# Fitting a helical minibinder to a DUF3237 protein

How does a helix grip a surface of strands and loops on which greasy side chains, exposed backbone and charges of both signs lie close together? Each asks for a different partner, and a side chain that suits one may disturb its neighbour. The site belongs to a DUF3237 domain-containing protein from Nocardiaceae, and the binder has 68 residues in three helices. All structures here are computed, and every verdict on binding rests on the quality of a predicted interface, untested by experiment.

Target sequence: MTAPNTPTLEPILRLGLTLGPAIEIGSVPEGDRVVATVLGGAAPGPDIEGTLAARSTVVSVTRPDGCTEFSSDLVLELATGGYLSLDYRGVQFGPAEVIDALNDPGREVDPATYYFRGTLRVSTAVPKFTYLNRALVVTSGSRSAEAVVLDAFLVT

Starting binder: SDEEVDALKAALLKRFAGDPEATHTFFKLAGRVLKGRQTGDKEKYDEALKRLIDWAAEEIKRQEEERQ

Here is the predicted structure of the unmutated complex.
């Protein structure tokens, strides 16, 4: 039997976000909805370095099975000029007590104790990075009530 | 000044960029400085800035000791 053509991952970007207070919308048809403003953020580089430019929010919806889906439309202004448009979608799942701790501002939670993965659709006109318009990018990372750090990997 | 604080935050971010846990803590603590600035709450701003600086100094010391 021939082994599968297993994709590999190449790190391309670390992105940190600072979140404002959670605004609990409540139970809506898709689940429990929460919105938080992205107050700021940055990517330190070395290859993709920049700061968040446009106003954005992180929207989360927690389904009855305890799975939370995140979405955010972000714009990164590159230090070298130009912009990356970043469409983030994430998935979070874990034991209820761990998830409760993630939302408690005073708590530290080990990222290994919960599932936090996603995708990042990159769109850009910056010539060095236009290859990302044709690529799949996945994320891992960590979060707390106040911050999100995403590690983005090109699927190769 | 705000310019000096912004320069410090940028330098710290680059210093910790290779360490996921330190990067996360940085954004938590630096985010509190940003919140204090945006709300105009001087007490929270000063407290957040001190916390960030103290944490960064200890974290740099810890990382240097681990390399030896």
């Amino acid at each position: 039997m021939t082994a599968p053509n297993t994709p590999t991952l190449e790190p391309i970007l670390r992105l940190g976000l600072t979140l404002g207070p959670a605004i609990e919308i409540g139970s809506v048809p898709e689940g429990d909805r929460v919105v938080a403003t992205v107050l700021g953020g940055a990517a330190p580089g070395p290859d993709i370095e920049g700061t968040l430019a446009a106003r954005s929010t992180v929207v989360s919806v927690t389904r009855p099975d305890g799975c939370t889906e995140f979405s955010s439309d972000l714009v990164l202004e590159l230090a070298t000029g130009g912009y990356l448009s970043l469409d983030y979608r994430g998935v979070q799942f874990g034991p209820a007590e761990v998830i409760d701790a993630l939302n408690d501002p005073g708590r530290e939670v080990d990222p290994a104790t919960y599932y936090f993965r996603g995708t990042l659709r990159v769109s850009t006109a910056v010539p060095k990075f236009t290859y990302l318009n044709r690529a799949l990018v996945v994320t891992s990372g960590s979060r707390s009530a106040e911050a999100v750090v995403l590690d983005a990997f090109l699927v190769t | 000044s705000d310019e000096e604080v912004d320069a410090l935050k940028a330098a710290l971010l680059k210093r910790f960029a290779g360490d996921p846990e330190a990067t996360h803590t940085f954004f938590k603590l630096a985010g509190r400085v940003l919140k204090g600035r945006q709300t105009g709450d001087k007490e929270k701003y000063d407290e957040a800035l001190k916390r960030l600086i103290d944490w960064a100094a200890e974290e740099i010391k810890r990382q240097e000791e681990e390399r030896q």

At the start, helix 2 makes most of the contacts. Its H24 hydrogen-bonds to target S142 and S144, its F27 lies against target G16, G41 and A42, and its K28, R32 and K35 pair with target glutamates. Helix 1 reaches target R14, P44 and E49.

Mutations always refer to the binder. Each mutant is built on, and compared with, the best design so far, called the baseline.

## 1. K35→H + G36→F + K50→D

What happens when two rings enter helix 2 and a charge is reversed in helix 3?

Result: The mutant is more likely to bind, by the model, and becomes the baseline. Binder K35 hydrogen-bonds to the backbone of target L19, rests on target L39 and forms a salt bridge with target E146. H35 keeps the hydrogen bond and packs against E146 instead. F36 reaches target P105, where glycine has no lasting contact, while position 50 stays off the interface.

The pose also shifts: helix 1 loses contacts, while binder P20 and F27 gain contacts with target R14. Aromatic rings often sit well on proline, so F36 is a plausible contributor, but the three mutations cannot be separated.

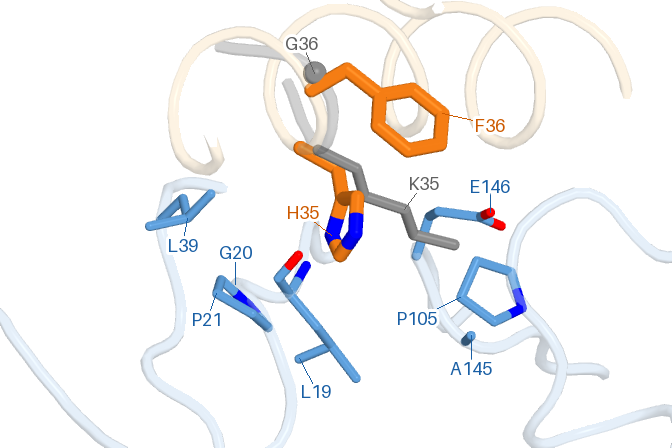
K35→H and G36→F near target L19, P105 and E146, with the old binder laid onto the new pose, old side chains gray, new ones orange and target residues blue. Only one of the repeated predictions is pictured each time, with dashes for its possible hydrogen bonds; only those that persist from model to model count as bonds in the text.

## 2. K28→L + G31→D

How does the middle of helix 2 respond to a leucine and an aspartate?

Result: By the model, this mutant is far less likely to bind, and it is discarded. No reliable pose emerges, so only the old contacts offer clues. Binder K28 grazes target E108 and A147, and G31 grazes target T18 and E146. Aspartate at 31 would add bulk and negative charge beside a glutamate, which makes it a reasonable suspect, though it is not tested alone.

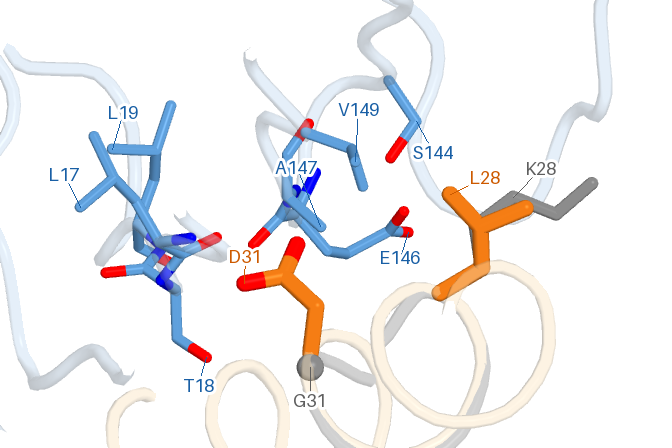
K28→L and G31→D laid onto the earlier design's pose, near target T18, E146, A147 and V149.

## 3. L34→Y

What does a tyrosine do in place of the leucine at 34?

Result: The model rates the mutant less likely to bind, so leucine stays. Binder L34 packs against target T18 and L39, whereas Y34 meets only T18. The lost contact need not be the cause: a large, rigid ring may simply be awkward to accommodate against these strands.

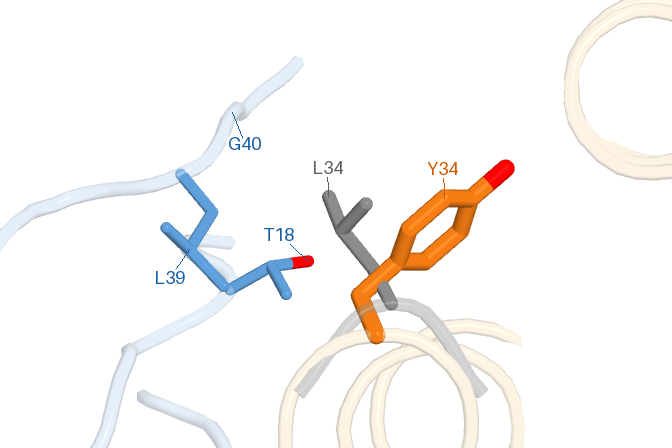
L34→Y beside target T18, L39 and G40.

## 4. A17→S + R32→G + L34→K

What follows from a serine in helix 1, a glycine at 32 and a lysine at 34?

Result: Binding is less likely, by the model, and the baseline stands. Binder R32 packs on target G106 and E146 and forms a salt bridge with the latter; glycine leaves only a faint touch on E146. K34 keeps leucine's contacts and adds a hydrogen bond to the backbone of target L39. S17, like alanine, only skims target P44, and binder F27 loses target V149.

Removing the arginine may cost both packing and helix stability, but any of the three mutations could contribute.

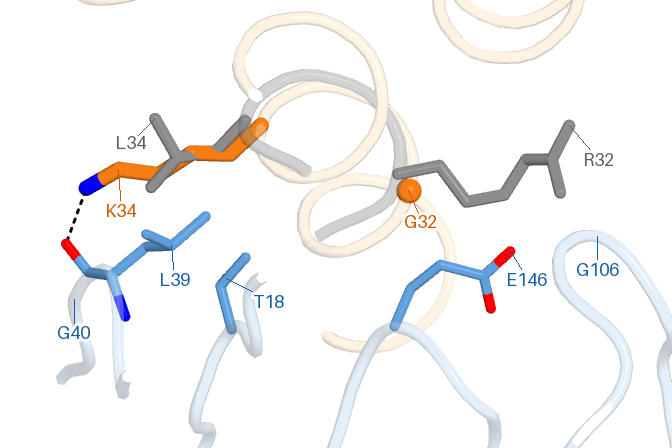
R32→G and L34→K near target T18, L39, G106 and E146.

## 5. L34→P

How does the design fare with a proline at 34, within helix 2?

Result: This mutant is more likely to bind, by the model, and L34→P is carried forward. P34 keeps target T18 and gives up target L39, just as tyrosine does, so that loss alone cannot explain mutant 3. Elsewhere, binder K28 now packs on target R143, and R32 gains a salt bridge with target E108.

Proline usually disrupts helices. Here its compact ring, or a local backbone adjustment, may let the neighbouring residues settle more closely on the target.

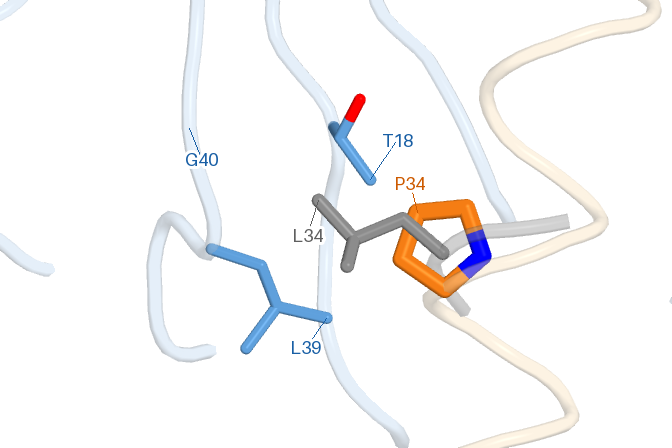
L34→P beside target T18, L39 and G40.

## 6. R32→K

Does it matter which basic residue occupies position 32?

Result: The modelled likelihood of binding is about the same, and arginine is retained. K32 preserves the salt bridges with target E108 and E146 and the packing on E146, losing only the contact with target G106. A long, positive side chain of either kind appears to serve this acidic patch.

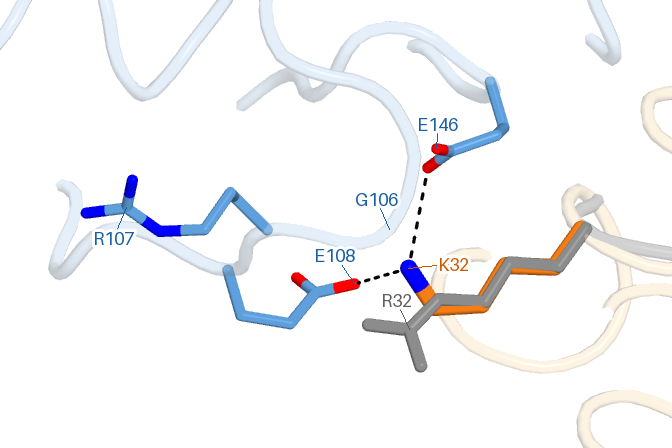
R32→K among target G106, R107, E108 and E146.

## 7. A17→L + T23→Y + Q38→V

What comes of making three positions along the interface more hydrophobic?

Result: By the model, the mutant is about as likely to bind as the baseline, which stays. L17 packs on target P44, which alanine only brushes, and makes a backbone hydrogen bond with target R14. Y23 exchanges threonine's hydrogen bond to R14 for packing on target P44 and V149. V38 leans on target L39, whereas glutamine leans on target P21.

Binder H24 gains a hydrogen bond to target D151, but binder P20 and F27 both lose R14. The gains and losses seem to cancel.

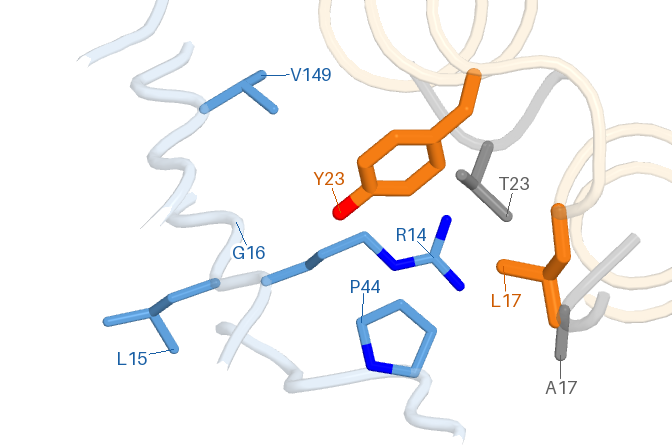
A17→L and T23→Y near target R14, P44 and V149.

## 8. T23→D + G31→N + R32→Y

How does helix 2 take an aspartate, an asparagine and a tyrosine together?

Result: The model finds binding far less likely, with no dependable pose, and the mutant is dropped. In the baseline, binder T23 hydrogen-bonds to target R14, G31 lies near target T18, E146 and A147, and R32 pairs with target E108 and E146. Tyrosine cannot supply that charge, and asparagine may crowd the space glycine leaves. Mutant 2 also fills position 31 and loses its pose, which suggests crowding without proving it.

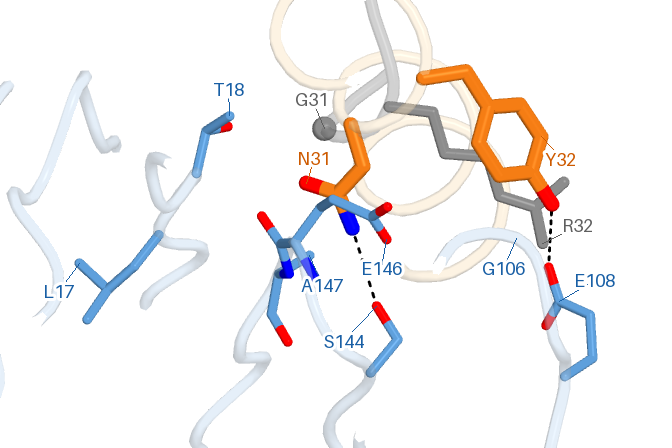
G31→N and R32→Y near target T18, E108, E146 and A147.

## 9. K9→L + Q38→A

What is the effect of a leucine in helix 1 and a shorter side chain at 38?

Result: A new baseline emerges, more likely to bind by the model. Neither lysine nor leucine at 9 holds a contact with the target. Binder Q38 packs on target P21, while A38 only skims P21 and target L39, and binder R32 loses both salt bridges in this structure.

The contacts do not explain the gain. Leucine and alanine both favor helices, so the binder's own fold may benefit, but that is conjecture.

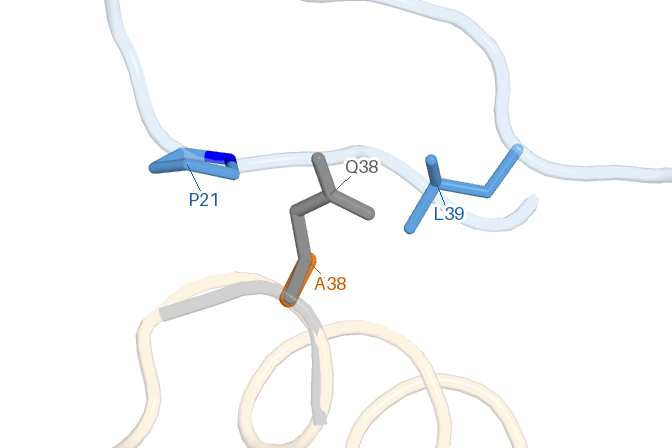
Q38→A beside target P21 and L39.

## 10. P20→L + T23→R + K28→F

What happens when the first half of helix 2 receives three larger side chains?

Result: This combination is far less likely to bind, by the model, and is set aside. It has no trustworthy pose. In the baseline, binder P20 and T23 both hydrogen-bond to target R14, the proline through a backbone bond, and K28 packs on target R143 and V149. Arginine at 23 could repel R14, and replacing P20 could alter the start of the helix. No single mutation can be blamed from this comparison.

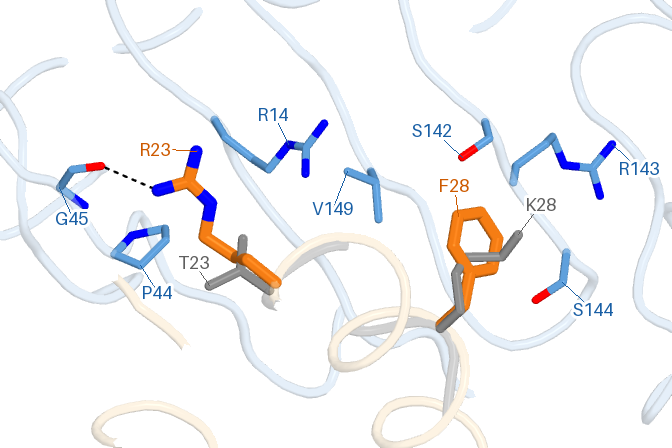
T23→R and K28→F near target R14, P44, R143 and V149.

## 11. H35→N + F36→L

What changes if asparagine and leucine replace the rings at 35 and 36?

Result: The model makes this mutant far less likely to bind, so both rings stay. N35 reproduces histidine's hydrogen bond to the backbone of target L19 and its packing on target E146, and binder R32 regains a salt bridge with E146. L36, however, has no lasting hold on target P105.

That missing contact is the visible loss and points to a role for the phenylalanine ring, although asparagine's weaker helix preference may also count.

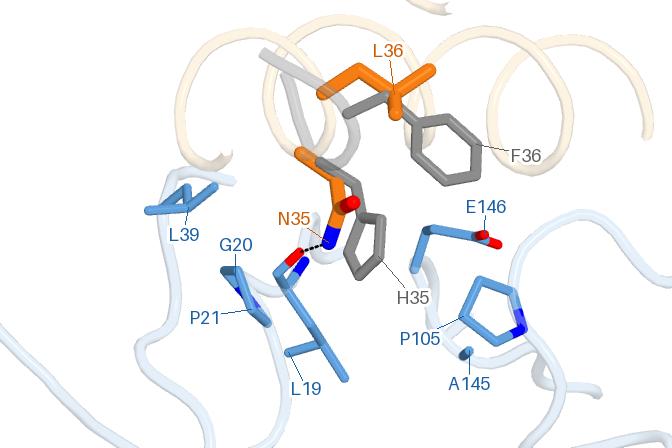
H35→N and F36→L near target L19, P105 and E146.

## 12. K28→F

What does phenylalanine at 28 do on its own?

Result: Binding becomes more likely, by the model, and this mutant takes over as the baseline. Binder K28 packs on target R143 and V149; F28 keeps both and spreads across target S142, S144 and A147. A broad, flat ring seems to cover this patch better than a flexible chain, and it removes a positive charge near R143. The trouble in mutant 10 therefore probably comes from position 20, position 23 or their combination with F28.

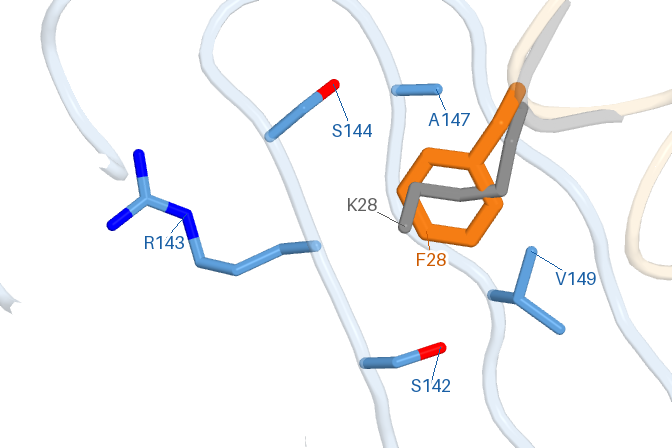
K28→F against target S142, R143, S144, A147 and V149.

## 13. R15→Q

Does removing a positive charge from helix 1 make a difference?

Result: The mutant is neither more nor less likely to bind, by the model, to any clear degree, and it is not adopted. Neither side chain at 15 has a persistent target contact. Binder T23 picks up packing on target P44, with no evident benefit.

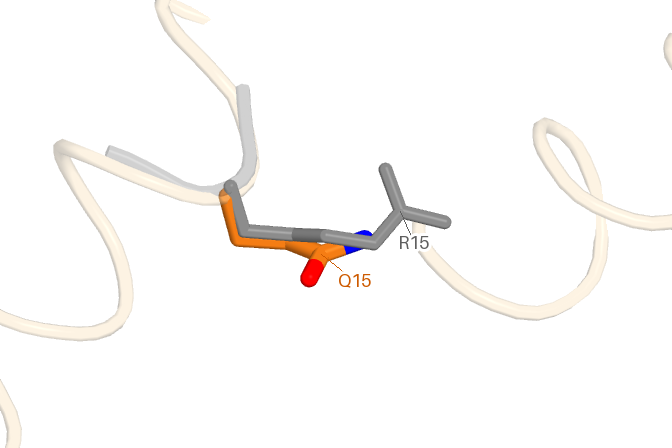
R15→Q, with no target residue close enough to be drawn.

## 14. P20→R + F28→L + F36→A

How does an arginine at 20 combine with aliphatic residues at 28 and 36?

Result: The model judges this mutant less likely to bind, and the baseline holds. R20 keeps the backbone hydrogen bond with target R14 and adds a salt bridge with target D151, but brings its charge close to R14. L28 covers only target R143 and V149, A36 leaves target P105 uncovered, and binder H24 loses R14.

The lost aromatic packing fits mutants 11 and 12, though repulsion may share the blame. Since a pose survives with L28, suspicion in mutant 2 falls further on D31.

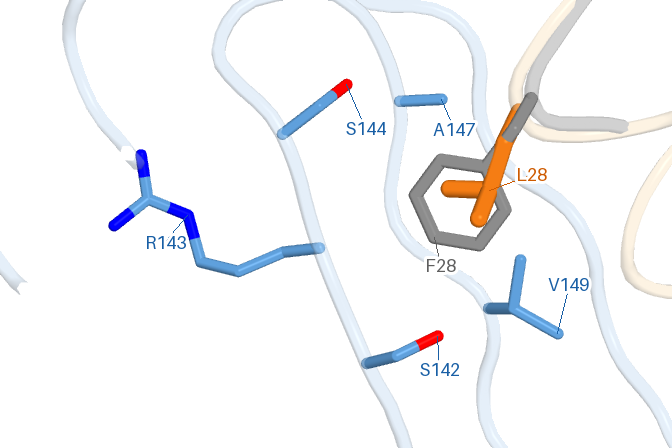
F28→L against target S142, R143, S144, A147 and V149.

## 15. K42→E

What does a charge reversal at position 42 in helix 3 do?

Result: Little changes in the modelled likelihood of binding, and lysine remains. Neither K42 nor E42 maintains contact with the target, which probably explains why the sign of the charge matters so little.

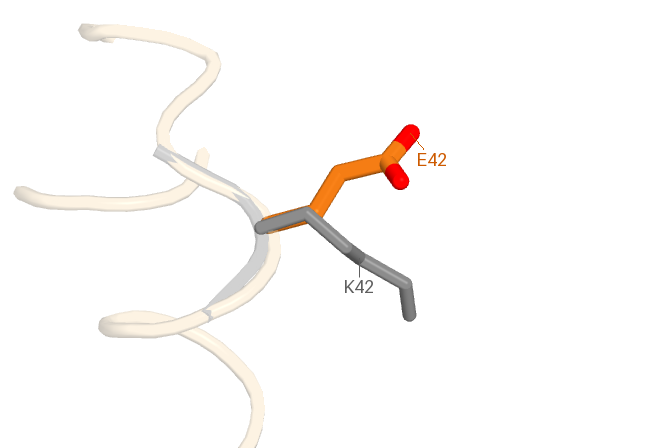
K42→E, with no target residue near enough to appear.

## 16. T39→V

What if a methyl group replaces the hydroxyl of binder T39?

Result: By the model, binding is about equally likely, so threonine is kept. Both side chains pack on target P21, and binder A38 now settles against target L39. Threonine and valine have nearly the same branched shape, which appears to matter more here than polarity.

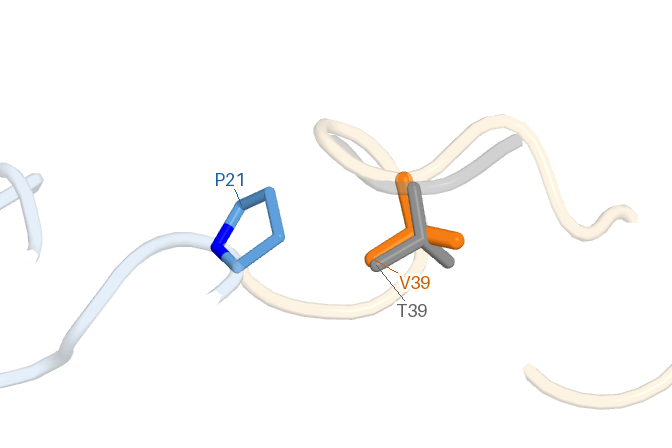
T39→V beside target P21.

## 17. F27→N + R32→Y + F36→M

What follows from asparagine at 27, tyrosine at 32 and methionine at 36?

Result: The mutant is far less likely to bind, by the model, and is not kept. No credible pose is found. In the baseline, binder F27 spans target R14, G16, P44 and V149, R32 pairs with target E108 and E146, and F36 rests on target P105. Small, polar asparagine is unlikely to fill the space above G16, and the other mutations remove a charge and a ring. Their separate costs are unknown.

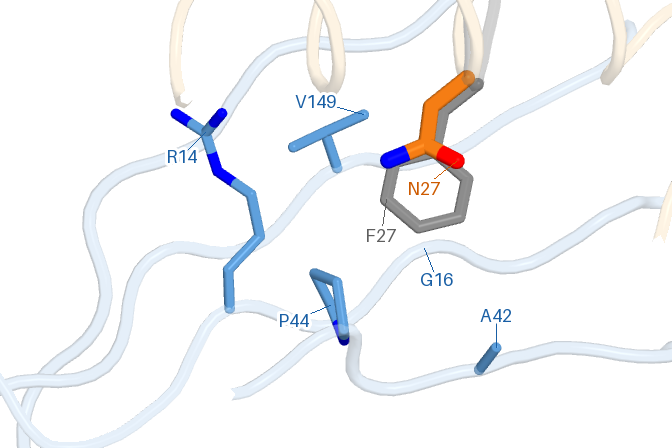
F27→N laid onto the earlier design's pose, near target R14, G16, A42, P44 and V149.

## The final design

The best design is mutant 12, carrying K9→L + K28→F + L34→P + K35→H + G36→F + Q38→A + K50→D. By the model, it is far more likely to bind than the starting binder, and its interface is predicted with confidence.

Final binder: SDEEVDALLAALLKRFAGDPEATHTFFFLAGRVPHFRATGDKEKYDEALDRLIDWAAEEIKRQEEERQ

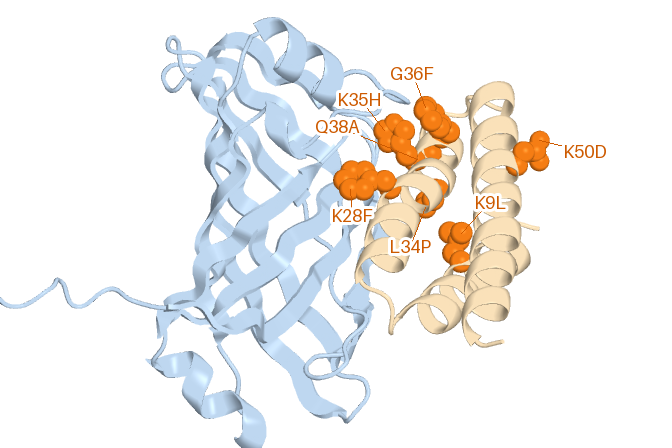
The whole final complex, with the target pale blue, the binder pale orange and side chains that differ from the start shown as orange spheres.

## What this target wants

The predictions favor an interface carried by helix 2, with aromatic rings at binder positions 27, 28 and 36. F27 lies over target G16 and P44, F28 covers the patch around target S142 to V149, and F36 meets target P105. The evidence is cleanest for F28, since the others change only alongside further mutations. Compact proline is favored at 34, against target T18.

Polar contacts surround this packing. Binder P20 and T23 hydrogen-bond to target R14, H24 to target S142, and H35 to the backbone of target L19. Arginine or lysine at 32 suits target E108 and E146, and binder R51 also pairs with E108. Position 39 accepts threonine or valine, while the substitutions at 15 and 42 make little difference.

The predictions disfavor tyrosine at 34. Less directly, they argue against replacing glycine at 31, removing the charge at 32, giving up the aromatic rings, or placing arginine at 20 or 23 beside target R14.